Scientist: The target is a DUF1652 domain-containing protein from Pseudomonas.

Target sequence: MISTLELRHIIESAFLPLSCTCRVNPDGYLSVQIFDQPSGRVDLFVTGISTTELVSSSAICSLVSELRAELQAGRDNLHIKKPISMAS

Starting nanobody: QVQLVETGGGLVQPGGSLRLSCTASGFTFSTATMNWVRQAPGKGLEWLSGITGRSGRAYYADSVKGRFTISRDNAKNTLYLQMNSLQPDDTAVYFCAKSLYDNDSGSRRYVLVIWGQGTQVTVSS

Here is the predicted structure of the unmutated complex.
């Protein structure tokens, strides 16, 4: 079984060189924040990701592919001021 | 074209109440899943609440459940957040955000891609 630490590291590493913070919330769901390093602006924020289905490498790869597509879809709004991420 | 504008922020004393509004344009508001997110000074983003478009189902983070109420008026293309029992820890910039998907299937996965400019809420005596 993959641990939550391993899961977070896999997802965060998949977005290098972009900055990605992946957290398990108190309700047990995953959230992912992807931000642009030079500006610090948040390019994508996803919440409510169920971890019960993230039990195989193919499921994790599918999640990463979805996040990449969603990141691109949000690109049209980069001209609008967005929250500034606090890097941890 | 797509625009979200938050209003209603300000300075309020502890224990007070405030209602935020978010006016939307450039998309079909009535079917869109809408959200409130805040960012406290020196902190990351915190999702607070979401409301689905067609079914009007509301969801809340545990940190605000019972104190905050999300609502929408589709005739006015406006999203609301009623905030009661405010405390200094609620001090933040509050953002209105549109989900990429319309979550009416009951999914709680919110992909926030369109954001307003935010409105400052300060809770201080």
């Amino acid at each position: 079984m993959i641990s939550t630490l391993e899961l977070r590291h896999i997802i965060e590493s998949a977005f290098l060189p972009l900055s990605c913070t992946c957290r398990v919330n108190p309700d047990g769901y995953l959230s992912v924040q992807i931000f642009d390093q030079p500006s610090g602006r948040v390019d994508l924020f996803v919440t409510g990701i169920s971890t019960t289905e993230l039990v195989s490498s193919s499921a994790i790869c599918s999640l990463v592919s979805e996040l990449r597509a969603e990141l691109q879809a949000g690109r049209d709004n980069l001209h609008i001021k967005k929250p500034i991420s606090m890097a941890s | 074209q797509v625009q979200l504008v938050e209003t209603g922020g300000g300075l309020v004393q502890p224990g007070g109440s405030l209602r935020l509004s978010c006016t939307a344009s450039g998309f079909t508001f009535s079917t869109a899943t809408m959200n409130w997110v805040r960012q406290a000074p020196g902190k990351g983003l915190e999702w607070l609440s979401g409301i689905t478009g067609r079914s009007g189902r509301a969801y809340y983070a545990d940190s605000v459940k019972g104190r905050f109420t999300i609502s929408r008026d589709n005739a006015k293309n406006t999203l609301y957040l009623q905030m009661n029992s405010l405390q200094p820890d609620d001090t933040a910039v509050y953002f209105c955000a549109k989900s990429l998907y319309d979550n009416d299937s009951g999914s709680r996965r919110y992909v926030l891609v369109i954001w307003g400019q935010g409105t400052q809420v300060t809770v201080s005596s």

Colleague: All structures and binding effects here are inferred by computation, not observed.

Scientist: Numbering sequentially along each chain, the first mutant is Ser105Thr, at a binder CDR3 position with no steady target contact. What happens?

Colleague: Predicted binding is about the same, so the starting design remains the running best. Threonine makes no lasting contact either, which probably explains why.

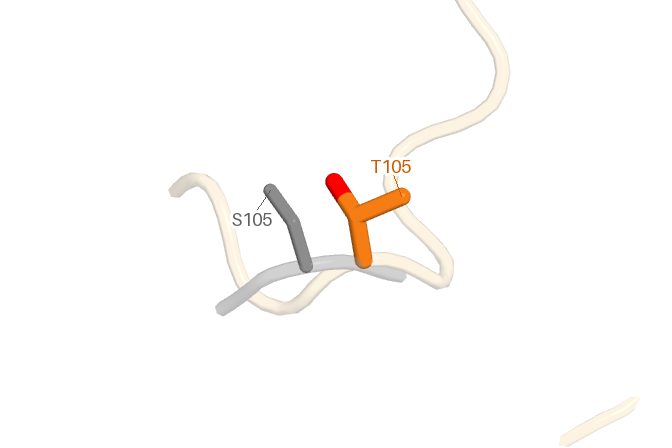
Ser105Thr, with the old side chain gray and the new orange; target residues, otherwise blue, are too distant to appear. Each close-up shows one of several predicted models, with close polar atoms joined by dashes; the description keeps to bonds found in a majority of the models.

Scientist: And Val113Thr, where the CDR3 valine rests against target Gly74?

Colleague: It ranks better and becomes the running best. Threonine, similar in size but more polar, still meets Gly74, and the binder shifts its position. That unchanged contact doesn't explain the gain.

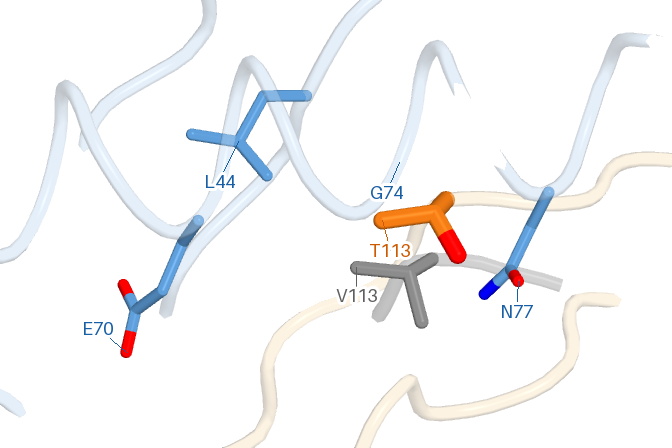
Val113Thr beside target Leu44, Glu70, Gly74 and Asn77.

Scientist: What about Arg108Leu/Arg109Met/Thr113Pro in CDR3? Arg108 grazes target Thr47 and Gly48, Arg109 lies against target Val46 and forms salt bridges with Glu66 and Glu70, and Thr113 meets target Gly74.

Colleague: It is predicted to bind far worse, with no reliable placement on the target. Losing the salt bridges could matter, as could proline's constraint on the backbone, but their effects can't be separated.

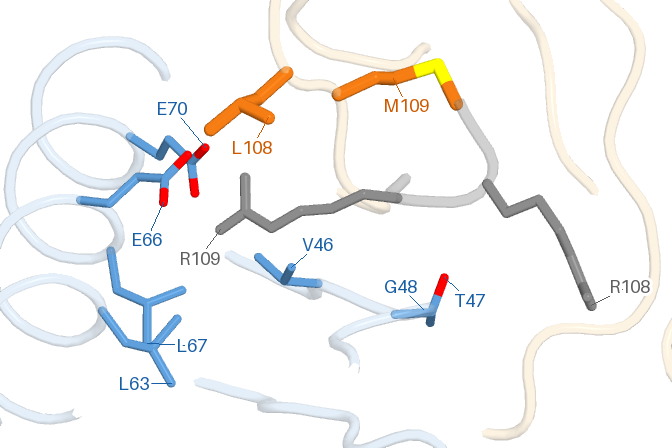
Arg109Met and Arg108Leu overlaid on the earlier pose, near target Val46, Thr47, Glu66 and Glu70.

Scientist: Leu100Val/Arg109Leu/Tyr110Val also replaces that bridging arginine. Elsewhere in CDR3, Leu100 touches target Glu70 and Ala73, and Tyr110 shares a backbone hydrogen bond with target Thr47.

Colleague: This mutant ranks worse. The pose moves, Val100 only brushes Glu70, and Leu109 skims target residues Val46 to Ile49. Val110 keeps the backbone bond and packs against Thr47, while binder Arg108 gains a salt bridge to target Asp27 and contact with Tyr29. These gains apparently can't offset the lost charge pairs and looser packing.

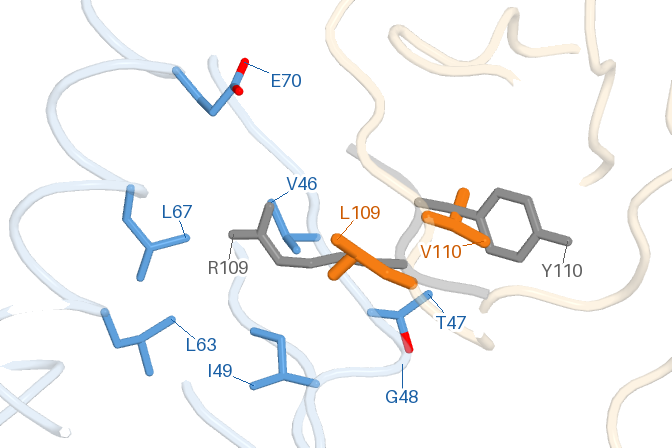
Arg109Leu and Tyr110Val with target Val46, Thr47, Ile49 and Glu70.

Scientist: How does Asn103Asp/Tyr110Arg/Thr113Val fare? Asn103, also in CDR3, has no stable partner, Tyr110 bonds to target Thr47, and Thr113 touches target Gly74.

Colleague: Predicted binding is stronger, making this the running best. Asp103 stays out of contact, Arg110 keeps the backbone bond, and Val113 meets Gly74. Binder Arg108 settles against target Tyr29 and Gly48, while framework Trp47 loses target Phe45 and Thr47. The loop may be better seated, but no single substitution can take the credit.

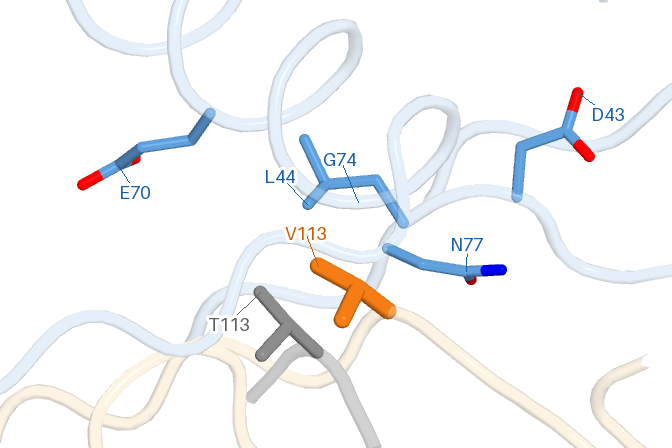
Thr113Val among target Asp43, Leu44, Glu70 and Gly74.

Scientist: Next is Arg110Gly/Leu112Asp/Ile114Asn in CDR3. Arg110 pairs backbones with target Thr47, Leu112 does so with target Phe45 while packing against it, and Ile114 just reaches target Asn77.

Colleague: It is expected to be a far weaker binder, and no convincing complex emerges. Plausibly, a charge beside the phenylalanine is costly, and flexible glycine loosens the pairing with the target's strand.

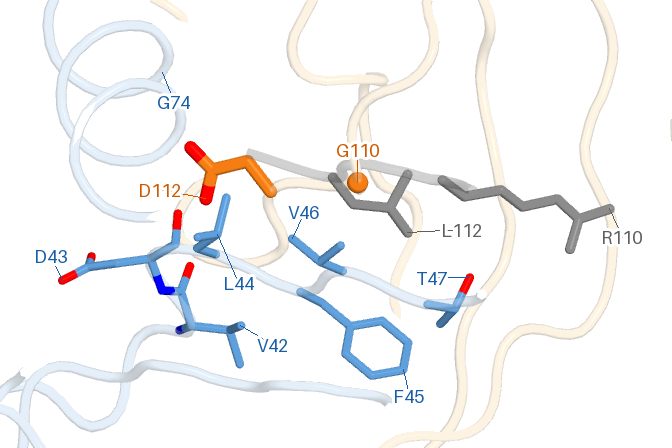
Leu112Asp and Arg110Gly superimposed on the earlier pose, by target Phe45, Val46 and Thr47.

Scientist: What does Leu100Phe do alone, where leucine contacts target Glu70 and Ala73?

Colleague: It is inferior by the score. Phenylalanine touches the same residues, so the contacts give no clear reason, though a rigid ring may suit this helix surface less well.

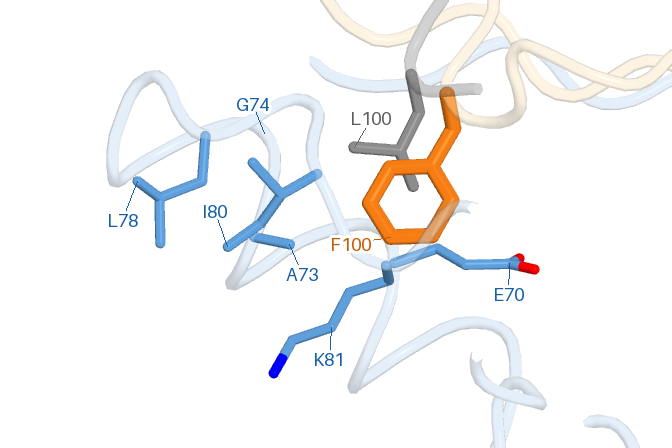
Leu100Phe near target Glu70, Ala73 and Ile80.

Scientist: And Leu100Phe/Asp102Trp/Arg109Trp? Besides that leucine, it replaces CDR3's Asp102, which lacks a steady contact, and the arginine bridging target Glu66 and Glu70.

Colleague: Predicted binding is far weaker, and the binder's placement is uncertain. Phenylalanine is already unfavorable alone, and trading the arginine's charge for bulk probably adds to the damage.

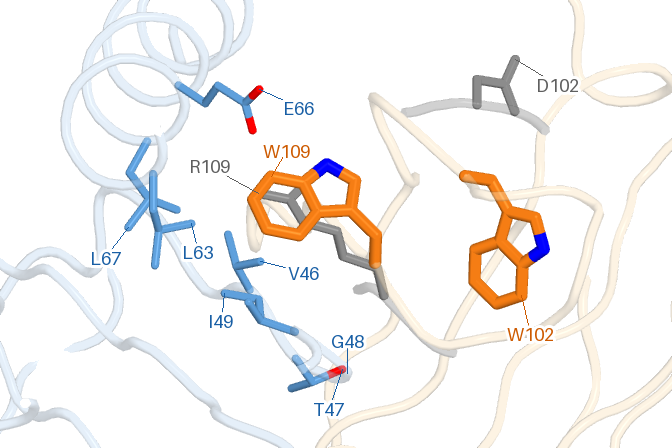
Arg109Trp and Asp102Trp with target Val46, Ile49, Glu66 and Leu67.

Scientist: Ala32Ser changes a CDR1 residue with no persistent target contact.

Colleague: It ranks about level, so the running best stays. Serine's added hydroxyl finds no regular partner on the target.

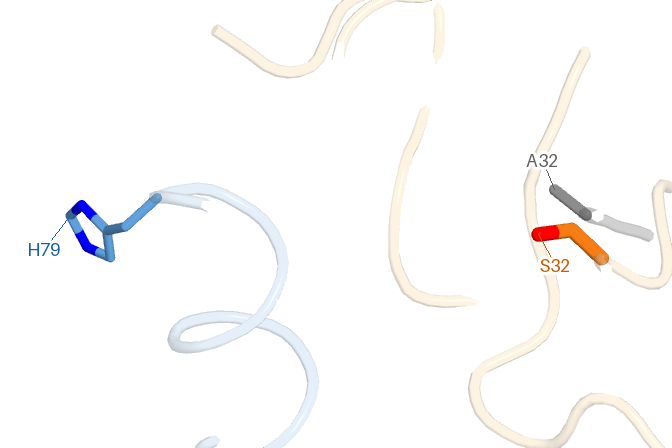
Ala32Ser with target His79.

Scientist: How about Leu100Ile/Asp103Ser/Arg110Ala? Leu100 sits on target Glu70 and Ala73, Asp103 has no steady partner, and Arg110 bonds to target Thr47.

Colleague: That ranks far worse. Yet Ile100 keeps both contacts and adds target Ile80, Ser103 remains free, and Ala110 retains the backbone bond. Binder Trp47 regains target Thr47, while binder Arg108 loses target Gly48. These modest changes don't account for so large a drop.

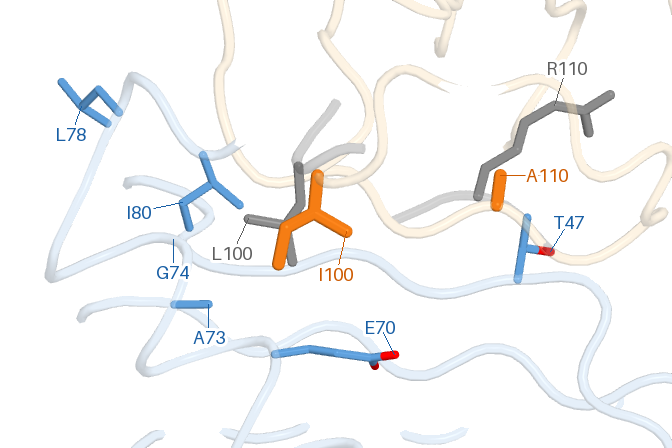
Leu100Ile and Arg110Ala beside target Thr47, Glu70, Ala73 and Ile80.

Scientist: Leu100Tyr/Arg108Ile/Arg109Asn replaces the same leucine and two arginines. Arg108 now pairs with target Asp27 and touches Tyr29 and Gly48, while Arg109 pairs with target Glu66 and Glu70.

Colleague: The mutant is predicted to bind much worse and has no dependable pose. Neither isoleucine nor asparagine can form those salt bridges, a likely cause, although tyrosine's ring may contribute.

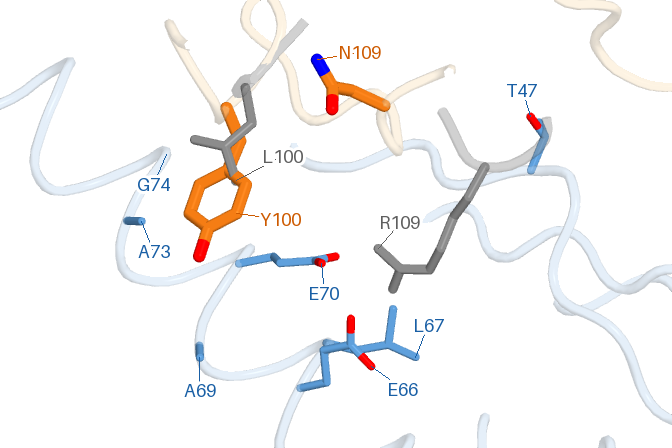
Leu100Tyr and Arg109Asn near target Glu66, Glu70 and Ala73.

Scientist: Ser105Thr comes up again on this running best, where the serine still lacks a steady contact.

Colleague: Predicted binding is essentially unchanged, and serine stays. Threonine doesn't engage the target here either.

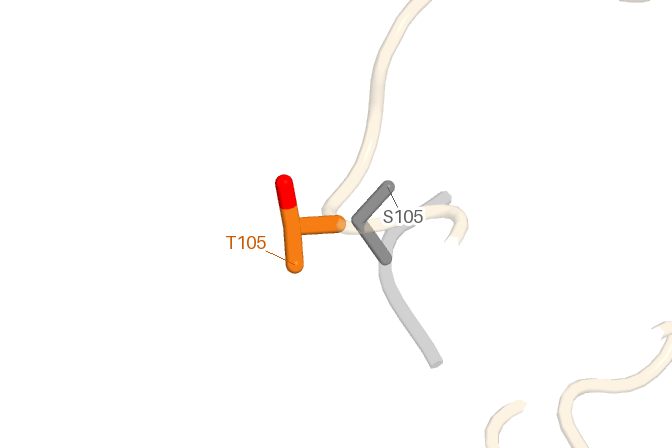
Ser105Thr, with no target residue near enough to draw.

Scientist: What of Tyr101Trp/Asp102Glu/Arg110His? CDR3's Tyr101 packs against and hydrogen-bonds to target Glu70, Asp102 is unengaged, and Arg110 holds the backbone of target Thr47.

Colleague: It is expected to be a weaker binder. Trp101 only grazes Glu70, Glu102 remains unengaged, and His110 preserves the backbone bond. Losing tyrosine's hydrogen bond is a plausible cause, though it isn't isolated.

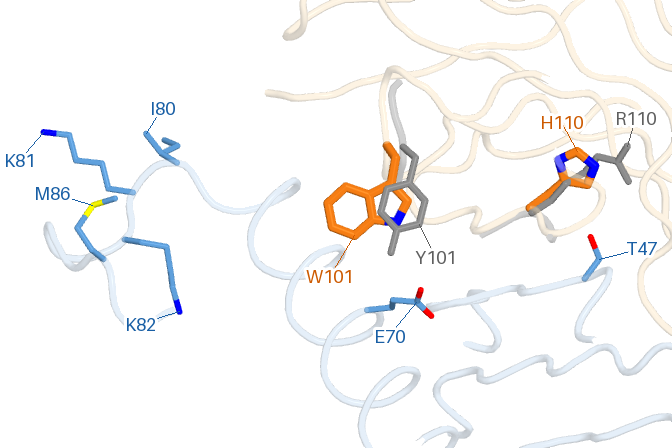
Arg110His and Tyr101Trp with target Thr47, Glu70, Ile80 and Lys81.

Scientist: And Thr33Ile/Gly56Arg/Val113Thr? Thr33 in CDR1 and Gly56 in CDR2 have no lasting contacts, and Val113 rests on target Gly74.

Colleague: It ranks about the same and isn't carried forward. Ile33 and Arg56 find no steady partners, and Thr113 keeps Gly74. Threonine's earlier advantage may depend on its surroundings, or be masked by the other substitutions.

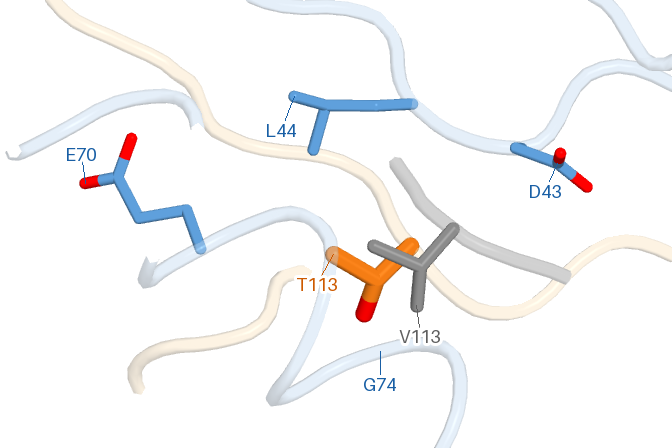
Val113Thr beside target Asp43, Leu44, Glu70 and Gly74.

Scientist: Consider Leu100Asp/Arg108Pro/Arg110Ile. On the target, the leucine touches Glu70 and Ala73, the first arginine Asp27, Tyr29 and Gly48, and the second Thr47.

Colleague: It is far inferior by the score, with no trustworthy binding arrangement. Aspartate may be repelled by Glu70, while proline removes a salt bridge and could distort the loop.

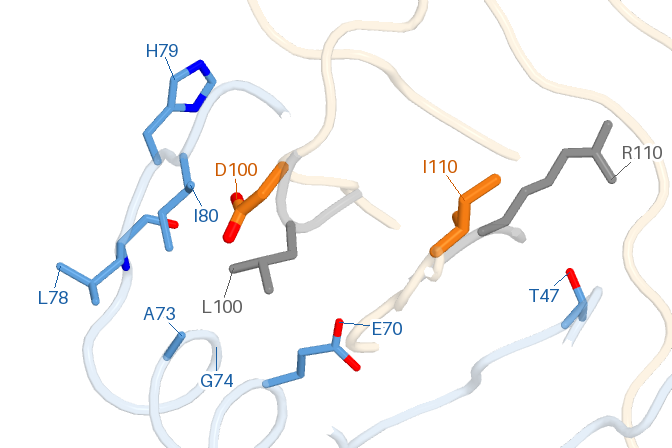
Arg110Ile and Leu100Asp mapped onto the earlier pose, near target Thr47, Glu70 and Ala73.

Scientist: What happens with Thr31Ile/Arg110Asn/Val113Ile? Thr31 in CDR1 has no stable contact, Arg110 bonds to target Thr47, and Val113 meets target Gly74.

Colleague: Predicted binding is weaker. Ile31 stays free, and Asn110 and Ile113 keep the old contacts, but the pose shifts. Binder Leu100 gains target Ile80 and binder Val111 gains target Leu44, whereas binder Arg108 loses target Gly48 and framework Trp115 loses target Val42 and Phe45. The lost hydrophobic packing may outweigh the gains.

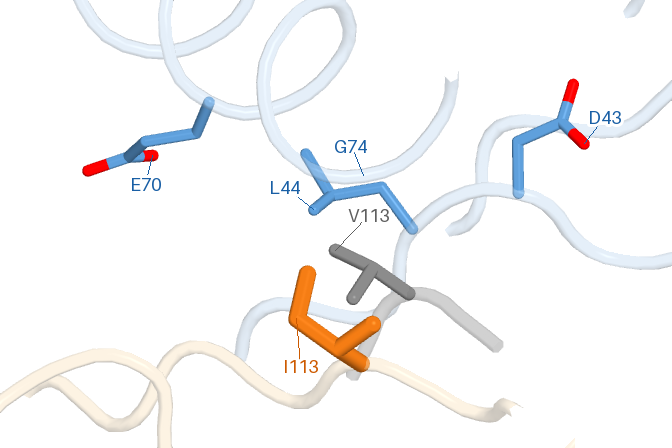
Val113Ile among target Asp43, Leu44, Glu70 and Gly74.

Scientist: Which design is best overall?

Colleague: The one from Asn103Asp/Tyr110Arg/Thr113Val. Since position 113 returns to valine, it differs from the start only by Asn103Asp/Tyr110Arg. It is predicted to bind far better than the starting design, with moderate confidence in the modelled interface.

Final sequence: QVQLVETGGGLVQPGGSLRLSCTASGFTFSTATMNWVRQAPGKGLEWLSGITGRSGRAYYADSVKGRFTISRDNAKNTLYLQMNSLQPDDTAVYFCAKSLYDDDSGSRRRVLVIWGQGTQVTVSS

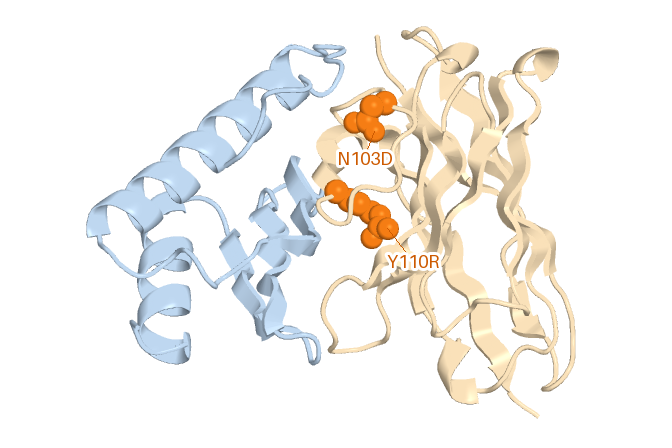
The final complex, with the target pale blue, the binder pale orange and the Asn103Asp/Tyr110Arg side chains as orange spheres.

Scientist: So what does this target want from a binder?

Colleague: The predictions favor a CDR3 that pairs with the target's strand, through backbone bonds from binder positions 110 and 112 to target Thr47 and Phe45. Hydrophobic binder residues Val37, Leu45, Leu112 and Trp115 surround that phenylalanine. Positive side chains suit the acidic sites, with binder Arg108 at target Asp27 and binder Arg109 at target Glu66 and Glu70. Arginine also appears favored at binder position 110, although its backbone contact doesn't explain why and it is never changed alone.

Along the target helix, the predictions favor leucine over phenylalanine at binder position 100, a hydrogen-bonding tyrosine at 101, and a compact valine or threonine at 113. Mutants that remove the bridging arginines, or put proline or aspartate at CDR3 contact positions, rank worse, so those changes are best avoided, though that evidence comes from combined substitutions.